# Reading an antibody interface on a Cryptosporidium deacetylase

The starting design was an antibody Fv, modelled against a patch of helices and loops on N-acetylglucosaminylphosphatidylinositol deacetylase from Cryptosporidium.

Starting design: VH: QVQLQESGAEVMKPGASVKISCKATGYNVADYFMEWMKQRPGGGLEYIGEIYAKYGSIYYNEKFKGKATFTADTSSNTAYMQLSSLTSEDSAVYYCARRKKPRFYWGQGTTLTVSS VL: DIELTQSPATLSVTPGDSVSLSCRASQSVRDNLHWYQQKSHEPPRLLIKYASTLQSGIPSRFSGSGSGTDFTLSINSVETEDFGMYFCGQTFSPTFTFGGGTKLEIK

Target: MRLLDQYTSFCLIIAHPDDETLFFGPLINHFSNQSNISLYLLCLSNGNYYNKGYIRENELLNACRIIGIQQANIYILNNENLQDNPYIYWPSDVIIKEVYSFINKHHIECIITFDCYGISYHLNHISIYNAIKIIKEDKSLLESSNLKIILTLNTCNVFIKYLGIYSLFWLLIKRR

Backbone model:
């Protein structure tokens, strides 16, 4: 908790509708109790693998309203190169382009997303981690943004209910 | 050692298009943001937009969408800005700059004159 | 777009005077406000970054203050080399914007 006290703008990056409640629910609930925090949700696909994307978009909006993410802070993309498919990797350059544009537009200080195992080794989740790792290592991208810290969900600890909320995350980067 | 060499001054007629070049030496143009700026005589700077060629990331100031188009050629280490449908309002000095925000490393400027 | 309004437009002073230049943003830019000096026929030169941080190589007589929407550049004991144009610029939004400038001239 004290690590994040100095930051006011956060972005949760997920691959598909439902990822936010299945894997990030405790985190979202924590931030909904802090009035000084802007929490954004960037969902890189509408979850259209079974041709149900429009339903899943509405379900995401409703779930976020209940847990306290403002609808104005929820963004769901429908990029032809980032389509929901558990059997493919997403191109890193496309993810980097979308994420960088978003974090710059909304002055994001902290990114929260998946680790290198992507929860159940879901290739779309792993693709997000790979792209965020590239951003972490690109000095020009980092210097061009307000990004200060990157947290990744610890896949090994995500289902252990006896740990505190921040024991679920790996610190990927902290910048002054 | 880092240098940006812009193309020379241009005199154009209304309705034409022009392509301003910005050749980088001392670094790889793909590895840094390239900014484009406009400055009218006696006026302040206007930000046109930027390109990060490494990932194909391009941003245009809304005022210049449809007016300006950015490209880069990594084999010649040169960035380009094309201005279309020229009017007298486009007469200005145009700068390219390598960004190390908030500092900029500027080219020498390209003077564009559009006259009927 | 975030509009930056500088005042005064012109400031006539004698070397040795201390001066303050104002920049007001139309909406908050947090600390993402920077001060630049531009001399005739030259590109701008960064003086103060992030409202109050002095850029390397800039004399300590320059200082910056403010946050959010109201910012000040101060020059303590103006020297003859300080005359020229001063611009504020913001990099908070993806569309960078600059103020119209304050001309610092000899009285």
């Amino acid at each position: 908790m004290r690590l994040l006290d100095q930051y006011t703008s956060f972005c949760l990056i997920i691959a598909h509708p439902d990822d936010e409640t299945l894997f990030f629910g405790p985190l979202i609930n924590h931030f909904s109790n802090q009035s000084n925090i802007s929490l954004y949700l960037l969902c890189l696909s509408n979850g259209n693998y079974y041709n149900k994307g429009y339903i899943r978009e509405n379900e995401l909006l409703n779930a976020c309203r209940i847990i306290g993410i403002q609808q104005a802070n929820i963004y769901i993309l429908n990029n032809e190169n980032l389509q929901d498919n558990p059997y493919i990797y997403w191109p890193s350059d496309v993810i980097i382009k979308e994420v960088y544009s978003f974090i710059n537009k909304h002055h994001i200080e902290c990114i929260i997303t998946f680790d290198c195992y992507g929860i159940s080794y879901h290739l779309n989740h792993i693709s997000i981690y790979n792209a965020i790792k590239i951003i972490k290592e690109d000095k020009s991208l980092l210097e061009s943004s307000n990004l200060k810290i990157i947290l990744t969900l610890n896949t090994c600890n995500v289902f252990i209910k006896y740990l505190g909320i921040y024991s679920l995350f790996w610190l990927l980067i902290k910048r002054r | 050692q880092v240098q940006l060499q812009e193309s020379g001054a241009e005199v154009m007629k209304p309705g034409a298009s022009v392509k301003i070049s910005c050749k980088a030496t001392g670094y790889n143009v793909a590895d840094y943001f390239m900014e484009w700026m406009k400055q009218r005589p006696g006026g302040g700077l206007e930000y046109i937009g930027e390109i990060y060629a490494k990932y194909g990331s391009i941003y245009y100031n809304e005022k210049f969408k449809g007016k300006a188009t950015f490209t880069a050629d990594t084999s010649s280490n040169t960035a380009y800005m094309q201005l279309s449908s020229l009017t007298s309002e486009d007469s200005a000095v145009y700068y390219c700059a390598r960004r190390k925000k908030p500092r900029f490393y500027w080219g020498q400027g390209t003077t564009l004159t559009v006259s009927s | 777009d975030i509009e930056l309004t500088q005042s005064p437009a012109t400031l006539s002073v004698t070397p040795g005077d201390s001066v303050s230049l104002s920049c007001r943003a139309s909406q908050s830019v947090r600390d993402n406000l920077h001060w630049y000096q531009q001399k005739s026929h030259e590109p701008p030169r960064l003086l103060i970054k992030y409202a109050s941080t002095l850029q390397s190589g800039i004399p300590s007589r320059f200082s910056g203050s403010g946050s959010g929407t109201d910012f000040t550049l101060s020059i303590n004991s103006v020297e003859t080399e300080d005359f020229g144009m001063y611009f504020c610029g913001q990099t908070f939004s993806p569309t960078f914007t600059f103020g119209g400038g304050t001309k610092l001239e000899i009285k």

Binder residues carry H: or L: for the heavy or light chain, target residues have no prefix, and numbering is sequential along each chain. All structures and mutation effects were computed by modelling the complex, and none was measured.

The heavy chain supplied much of the interface. H:F33 rested on Y100, L141 and S144, while H:Y52, H:K54 and H:Y55 gathered around D138. H:D31 made a backbone hydrogen bond to S140, and H:R99 and H:K101 met S144. From the light chain, L:F92 lay against H107, and L:P94 against N104 and K105.

## CDR-H1 and the CDR3 loops

The first variant, H:F33Q + H:R99D, was predicted to be deleterious. The CDR-H1 phenylalanine had covered a partly hydrophobic patch, and the CDR-H3 arginine had hydrogen-bonded to Y100. No reliable pose emerged for their replacements. Losing the ring or reversing the charge could each have been costly, and the starting design was kept.

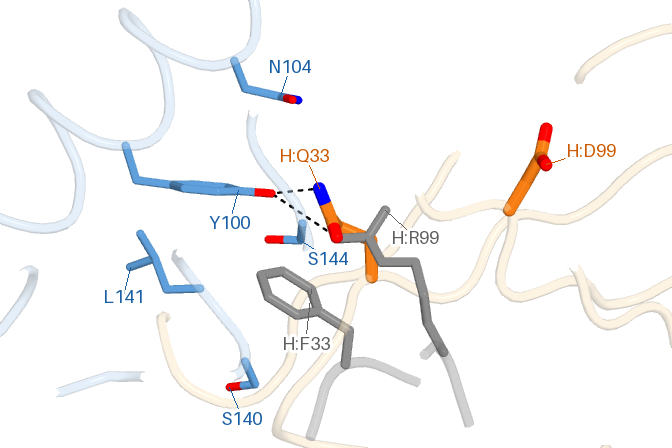
H:F33Q + H:R99D near Y100, L141 and S144, with old side chains in gray, new ones in orange and target residues in blue. These views use one predicted model apiece and draw its polar contacts as dashes; the discussion ignores those that don't recur across predictions.

With H:R99K + L:F92Y, the design was expected to be a far stronger binder. The lysine gave up the hydrogen bond to Y100 and only grazed Y100 and S144. In CDR-L3, tyrosine kept phenylalanine's packing and backbone hydrogen bond with H107, while elsewhere H:Y55 lost contact with D93. These contacts did not explain the gain. Both mutations were carried forward in the best design so far.

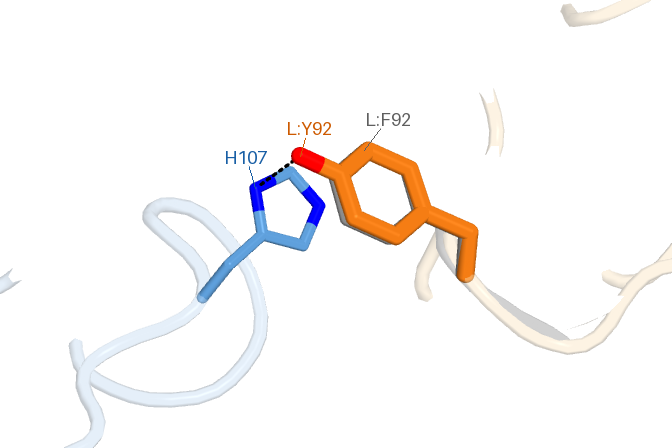
L:F92Y beside the target's H107.

## Around CDR-H2

H:Y32D + H:Y55R was predicted to be strongly deleterious. H:Y32 had only brushed S140, but H:Y55 had lain against I96, I134 and L141 and hydrogen-bonded to D138. The variant could not be placed with confidence. Arginine might seem a natural partner for D138, yet it probably suited the hydrophobic neighbours poorly, and the new aspartate may have added to the cost.

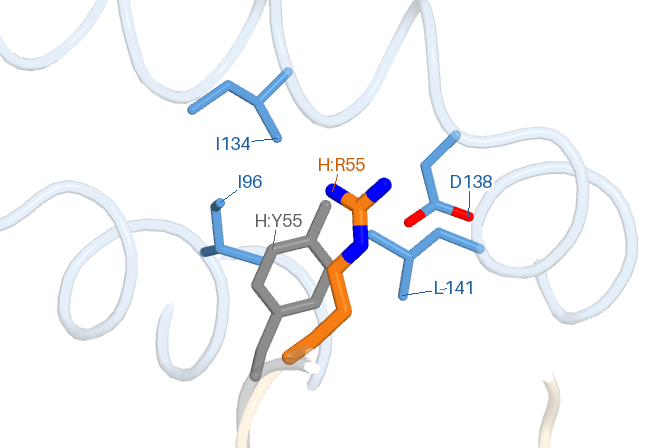
H:Y55R laid onto the earlier design's pose, with I96, I134, D138 and L141.

The prediction for H:Y52F + H:S57N was roughly neutral. Without its hydroxyl, H:F52 lost the hydrogen bond and packing with D138 but stayed on S140 and L141. Serine had skimmed K97, and asparagine skimmed I96 and Y100 as well. That hydrogen bond thus appeared dispensable, unless the asparagine compensated. Neither mutation was kept.

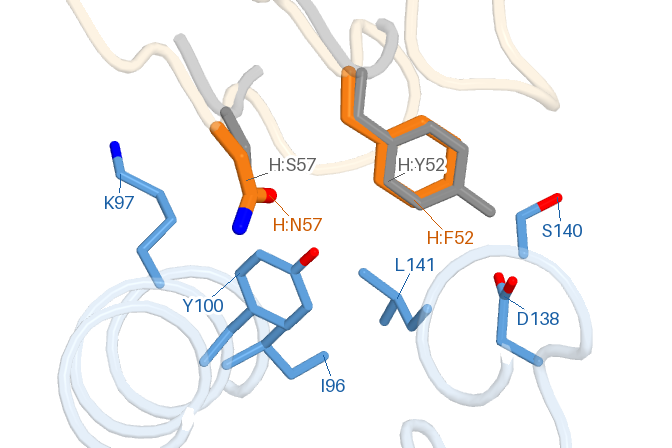
H:Y52F + H:S57N among I96, K97, Y100, D138, S140 and L141.

## The surface around H107 and S144

A far weaker binder was expected from H:E50F + L:Y92T. H:E50, in CDR-H2, had made only glancing contact with Y100, whereas L:Y92 had sat against H107. The modelling found no dependable arrangement afterwards. Threonine may have been too short to replace the ring, or phenylalanine too bulky for the glutamate's place.

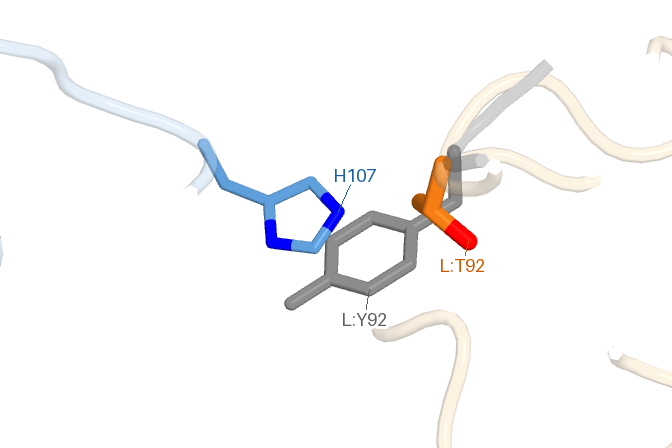
L:Y92T laid onto the earlier design's pose, beside H107.

In CDR-H3, H:K100R + H:K101R was predicted to be highly deleterious. H:K100 had just reached E143, while H:K101 had pressed on S144 and hydrogen-bonded to its backbone. Both charges were preserved, yet the pose became uncertain. Positive charge alone was apparently not enough, perhaps because arginine's broad, flat end fitted less well than lysine's compact amine.

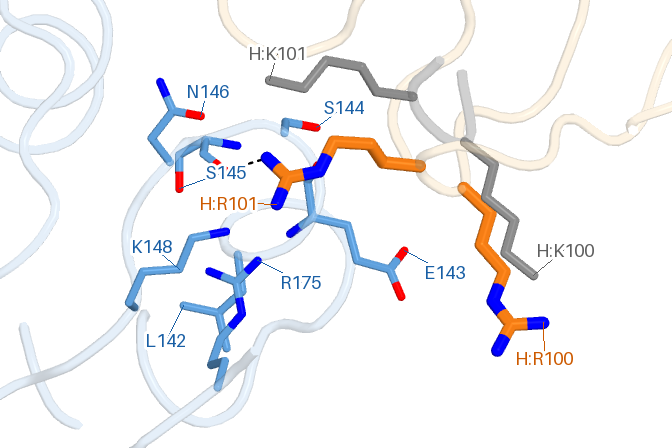
H:K100R + H:K101R near E143, S144, S145 and N146.

L:R30N + L:Y92F came out about neutral in the prediction. In CDR-L1, arginine's faint contacts with T8 and E109 gave way to no steady contact. Phenylalanine kept both interactions with H107 and added a backbone hydrogen bond to N146, and H:Y55 regained D93. Either ring therefore seemed acceptable at L:92. That hinted that H:R99K had driven the earlier gain, although no variant isolated it. The best design so far stayed unchanged.

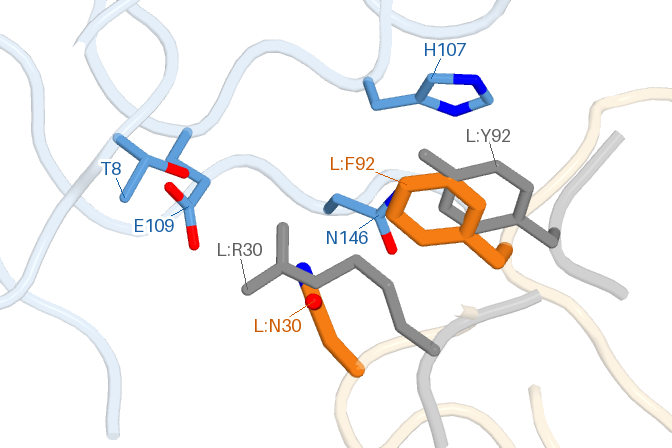
L:R30N + L:Y92F with T8, H107, E109 and N146.

H:K101Y + L:R30N was expected to give a much weaker binder. It removed the lysine that bonded to the backbone of S144, along with the loosely engaged arginine, and yielded no trustworthy pose. Since L:R30N had just been tolerated, suspicion fell on H:K101Y. A rigid, uncharged ring probably could not reach that backbone as a flexible lysine had.

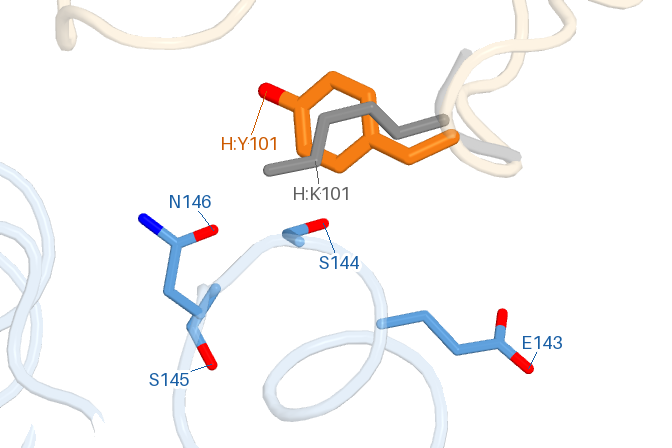
H:K101Y laid onto the earlier design's pose, near E143, S144, S145 and N146.

For H:S57G + L:S93V, the predicted effect was strongly deleterious. These serines, in CDR-H2 and CDR-L3, had only grazed K97 and H107 respectively, and the variant had no convincing placement, so contacts offered little explanation. Glycine may have loosened one loop, or branched valine may have distorted the other beside L:Y92.

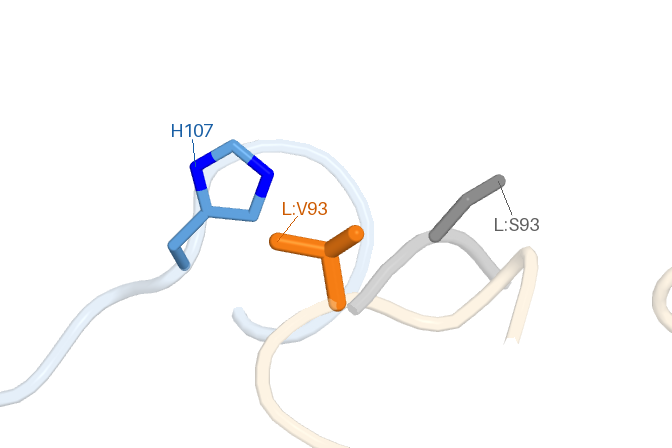
L:S93V next to the target's H107.

## CDR-L3 and the contacts around L141

The variant H:Y52F + L:P94L was expected to be a weaker binder. H:F52 held only L141, losing D138 and S140, and H:D31 lost its backbone hydrogen bond to S140. Leucine kept proline's contact with N104 but not K105. Because H:Y52F had been tolerated earlier, the leucine or the combination seemed responsible, possibly by shifting how the whole Fv sat.

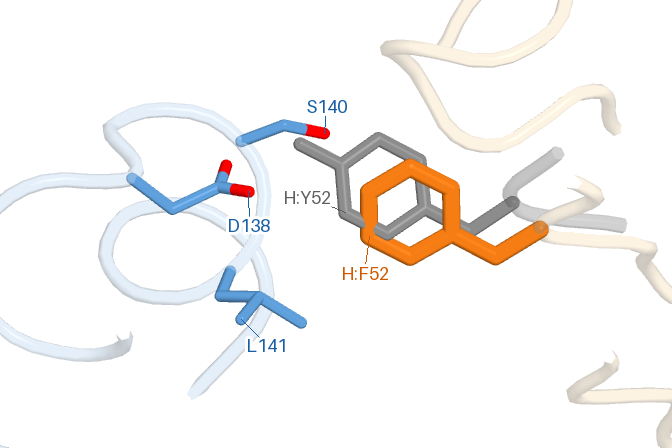
H:Y52F with D138, S140 and L141.

L:N32Q + L:Y92N was predicted to be very deleterious. L:N32, in CDR-L1, had lightly touched N146, and L:Y92 had leaned on H107. Their replacements could not be positioned reliably. As with threonine, a small polar residue at L:92 accompanied a large loss, suggesting that H107 favored an aromatic partner, though the longer glutamine might also have interfered.

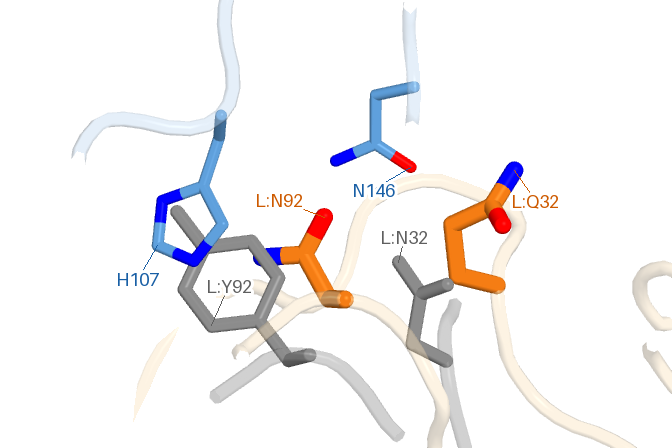
L:N32Q + L:Y92N beside H107 and N146.

With H:Y52N + L:Y50D, a far weaker binder was expected. H:Y52 had spanned D138, S140 and L141, and L:Y50, in CDR-L2, had brushed R176. No secure pose remained to show whether aspartate could pair with that arginine. Asparagine could still form hydrogen bonds but lacked a ring to cover L141, a plausible cost, although two rings were removed at once.

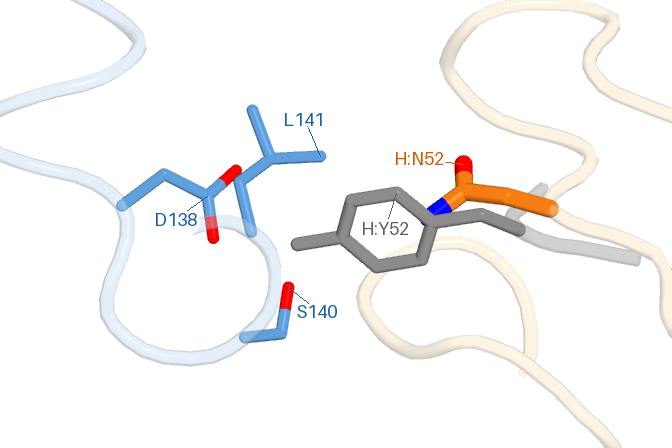
H:Y52N near D138, S140 and L141.

The pair H:F33D + L:Y50Q was predicted to be severely deleterious. It replaced the ring lying on Y100, L141 and S144, as well as the tyrosine at the edge of R176, and left the complex poorly defined. Burying a carboxylate against hydrophobic side chains is generally costly, which made H:F33D the likelier cause.

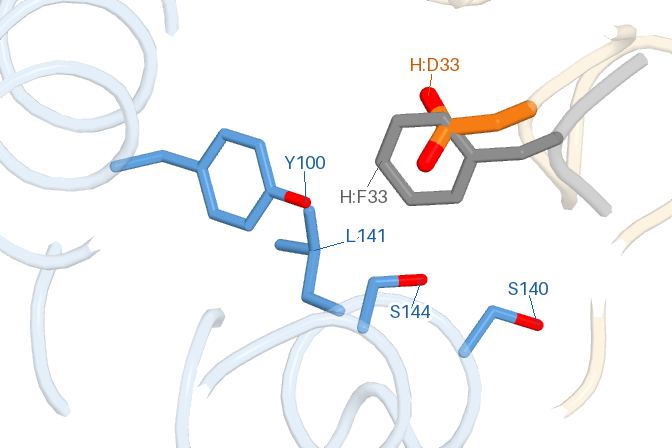
H:F33D laid onto the earlier design's pose, with Y100, S140, L141 and S144.

H:F33V + L:S93T was expected to make a much weaker binder. Valine stayed hydrophobic but probably could not span Y100, L141 and S144, and again no firm pose appeared. Every replacement of H:F33 had now accompanied a loss. However, threonine added a branch near H107, as valine had earlier at L:93, so either site could have contributed.

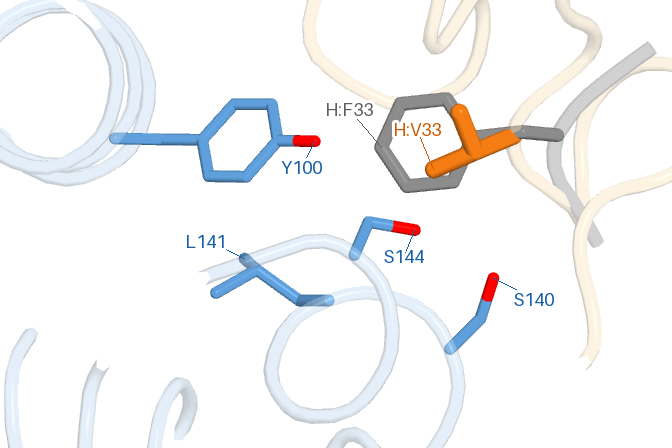
H:F33V facing Y100, S140, L141 and S144.

## The rim of the interface

H:D31K + L:P94E was predicted to be essentially neutral. The CDR-H1 hydrogen bond to S140 survived the charge reversal, presumably because it used the binder's backbone. Glutamate lost proline's contact with N104 but stayed against K105, whose positive charge may have suited it better than leucine, although no salt bridge appeared. Neither mutation was carried forward.

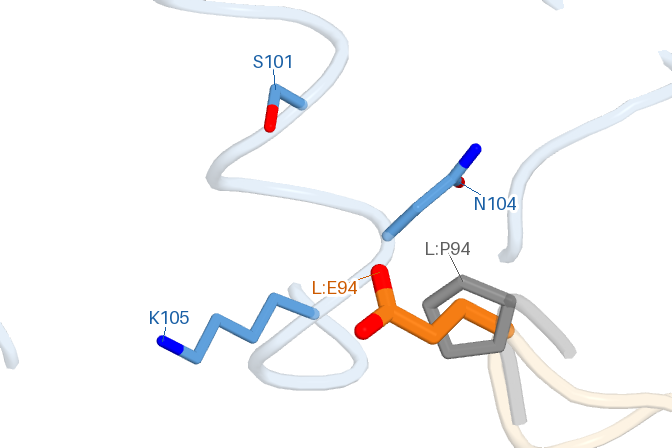
L:P94E near S101, N104 and K105.

The prediction for H:K100N + L:R30K was beneficial. Asparagine, like the lysine before it, only grazed E143. Where L:R30 had hardly engaged the target, L:K30 made a hydrogen bond to T8 and a salt bridge with E109. Elsewhere, H:K99 gained a hydrogen bond to S144 and H:K101 settled against E143, while H:Y55 lost its bond to D138 and L:P94 left K105. A better-placed amine and a resettled CDR-H3 were both plausible reasons, and both mutations were kept.

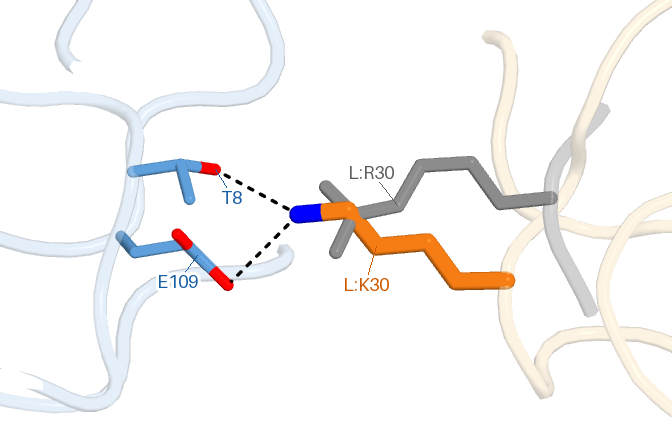
L:R30K with T8 and E109.

## The whole interface

The best design overall carried H:R99K + H:K100N + L:R30K + L:F92Y and was expected to be a far stronger binder than the start. Its interface, predicted with moderate confidence, also included a salt bridge from L:D31 to R176, L:Y50 against that same arginine, and a backbone hydrogen bond from L:Y92 to N146.

Final design: VH: QVQLQESGAEVMKPGASVKISCKATGYNVADYFMEWMKQRPGGGLEYIGEIYAKYGSIYYNEKFKGKATFTADTSSNTAYMQLSSLTSEDSAVYYCARKNKPRFYWGQGTTLTVSS VL: DIELTQSPATLSVTPGDSVSLSCRASQSVKDNLHWYQQKSHEPPRLLIKYASTLQSGIPSRFSGSGSGTDFTLSINSVETEDFGMYFCGQTYSPTFTFGGGTKLEIK

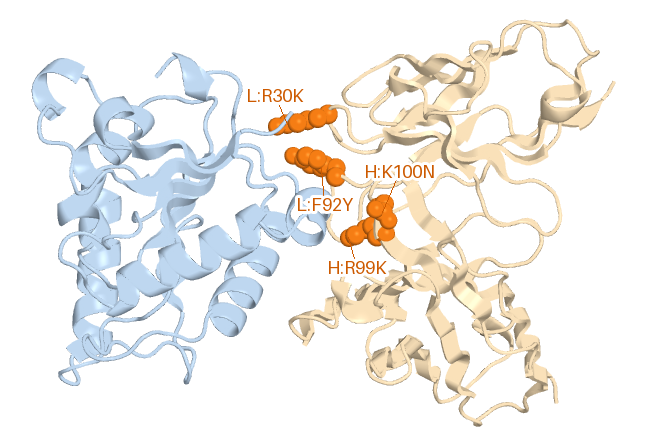
The whole final complex, with the target in pale blue, the binder in pale orange and side chains that differ from the start as orange spheres.

So what did this target want from a binder? Mutations always came in pairs, so each preference remained an inference. The predictions favored aromatic cover for the surface around I96, Y100 and L141: phenylalanine at H:33, tyrosine or possibly phenylalanine at H:52, and tyrosine at H:55. Against H107, they favored either ring at L:92.

Around those rings, the favored design used lysines, with H:K99 and H:K101 at S144, L:K30 at T8 and E109, and the unvaried H:K54 at D138. A charge seemed unnecessary at H:100, and either charge was tolerated at H:31.

The predictions disfavored variants that replaced the central rings with small or charged residues, or that put arginine or tyrosine at H:101. Less clearly, they argued against branched residues at L:93, leucine at L:94 and losing the tyrosine at L:50. Overall, they favored keeping the aromatic core intact and placing flexible lysines where polar partners were within reach.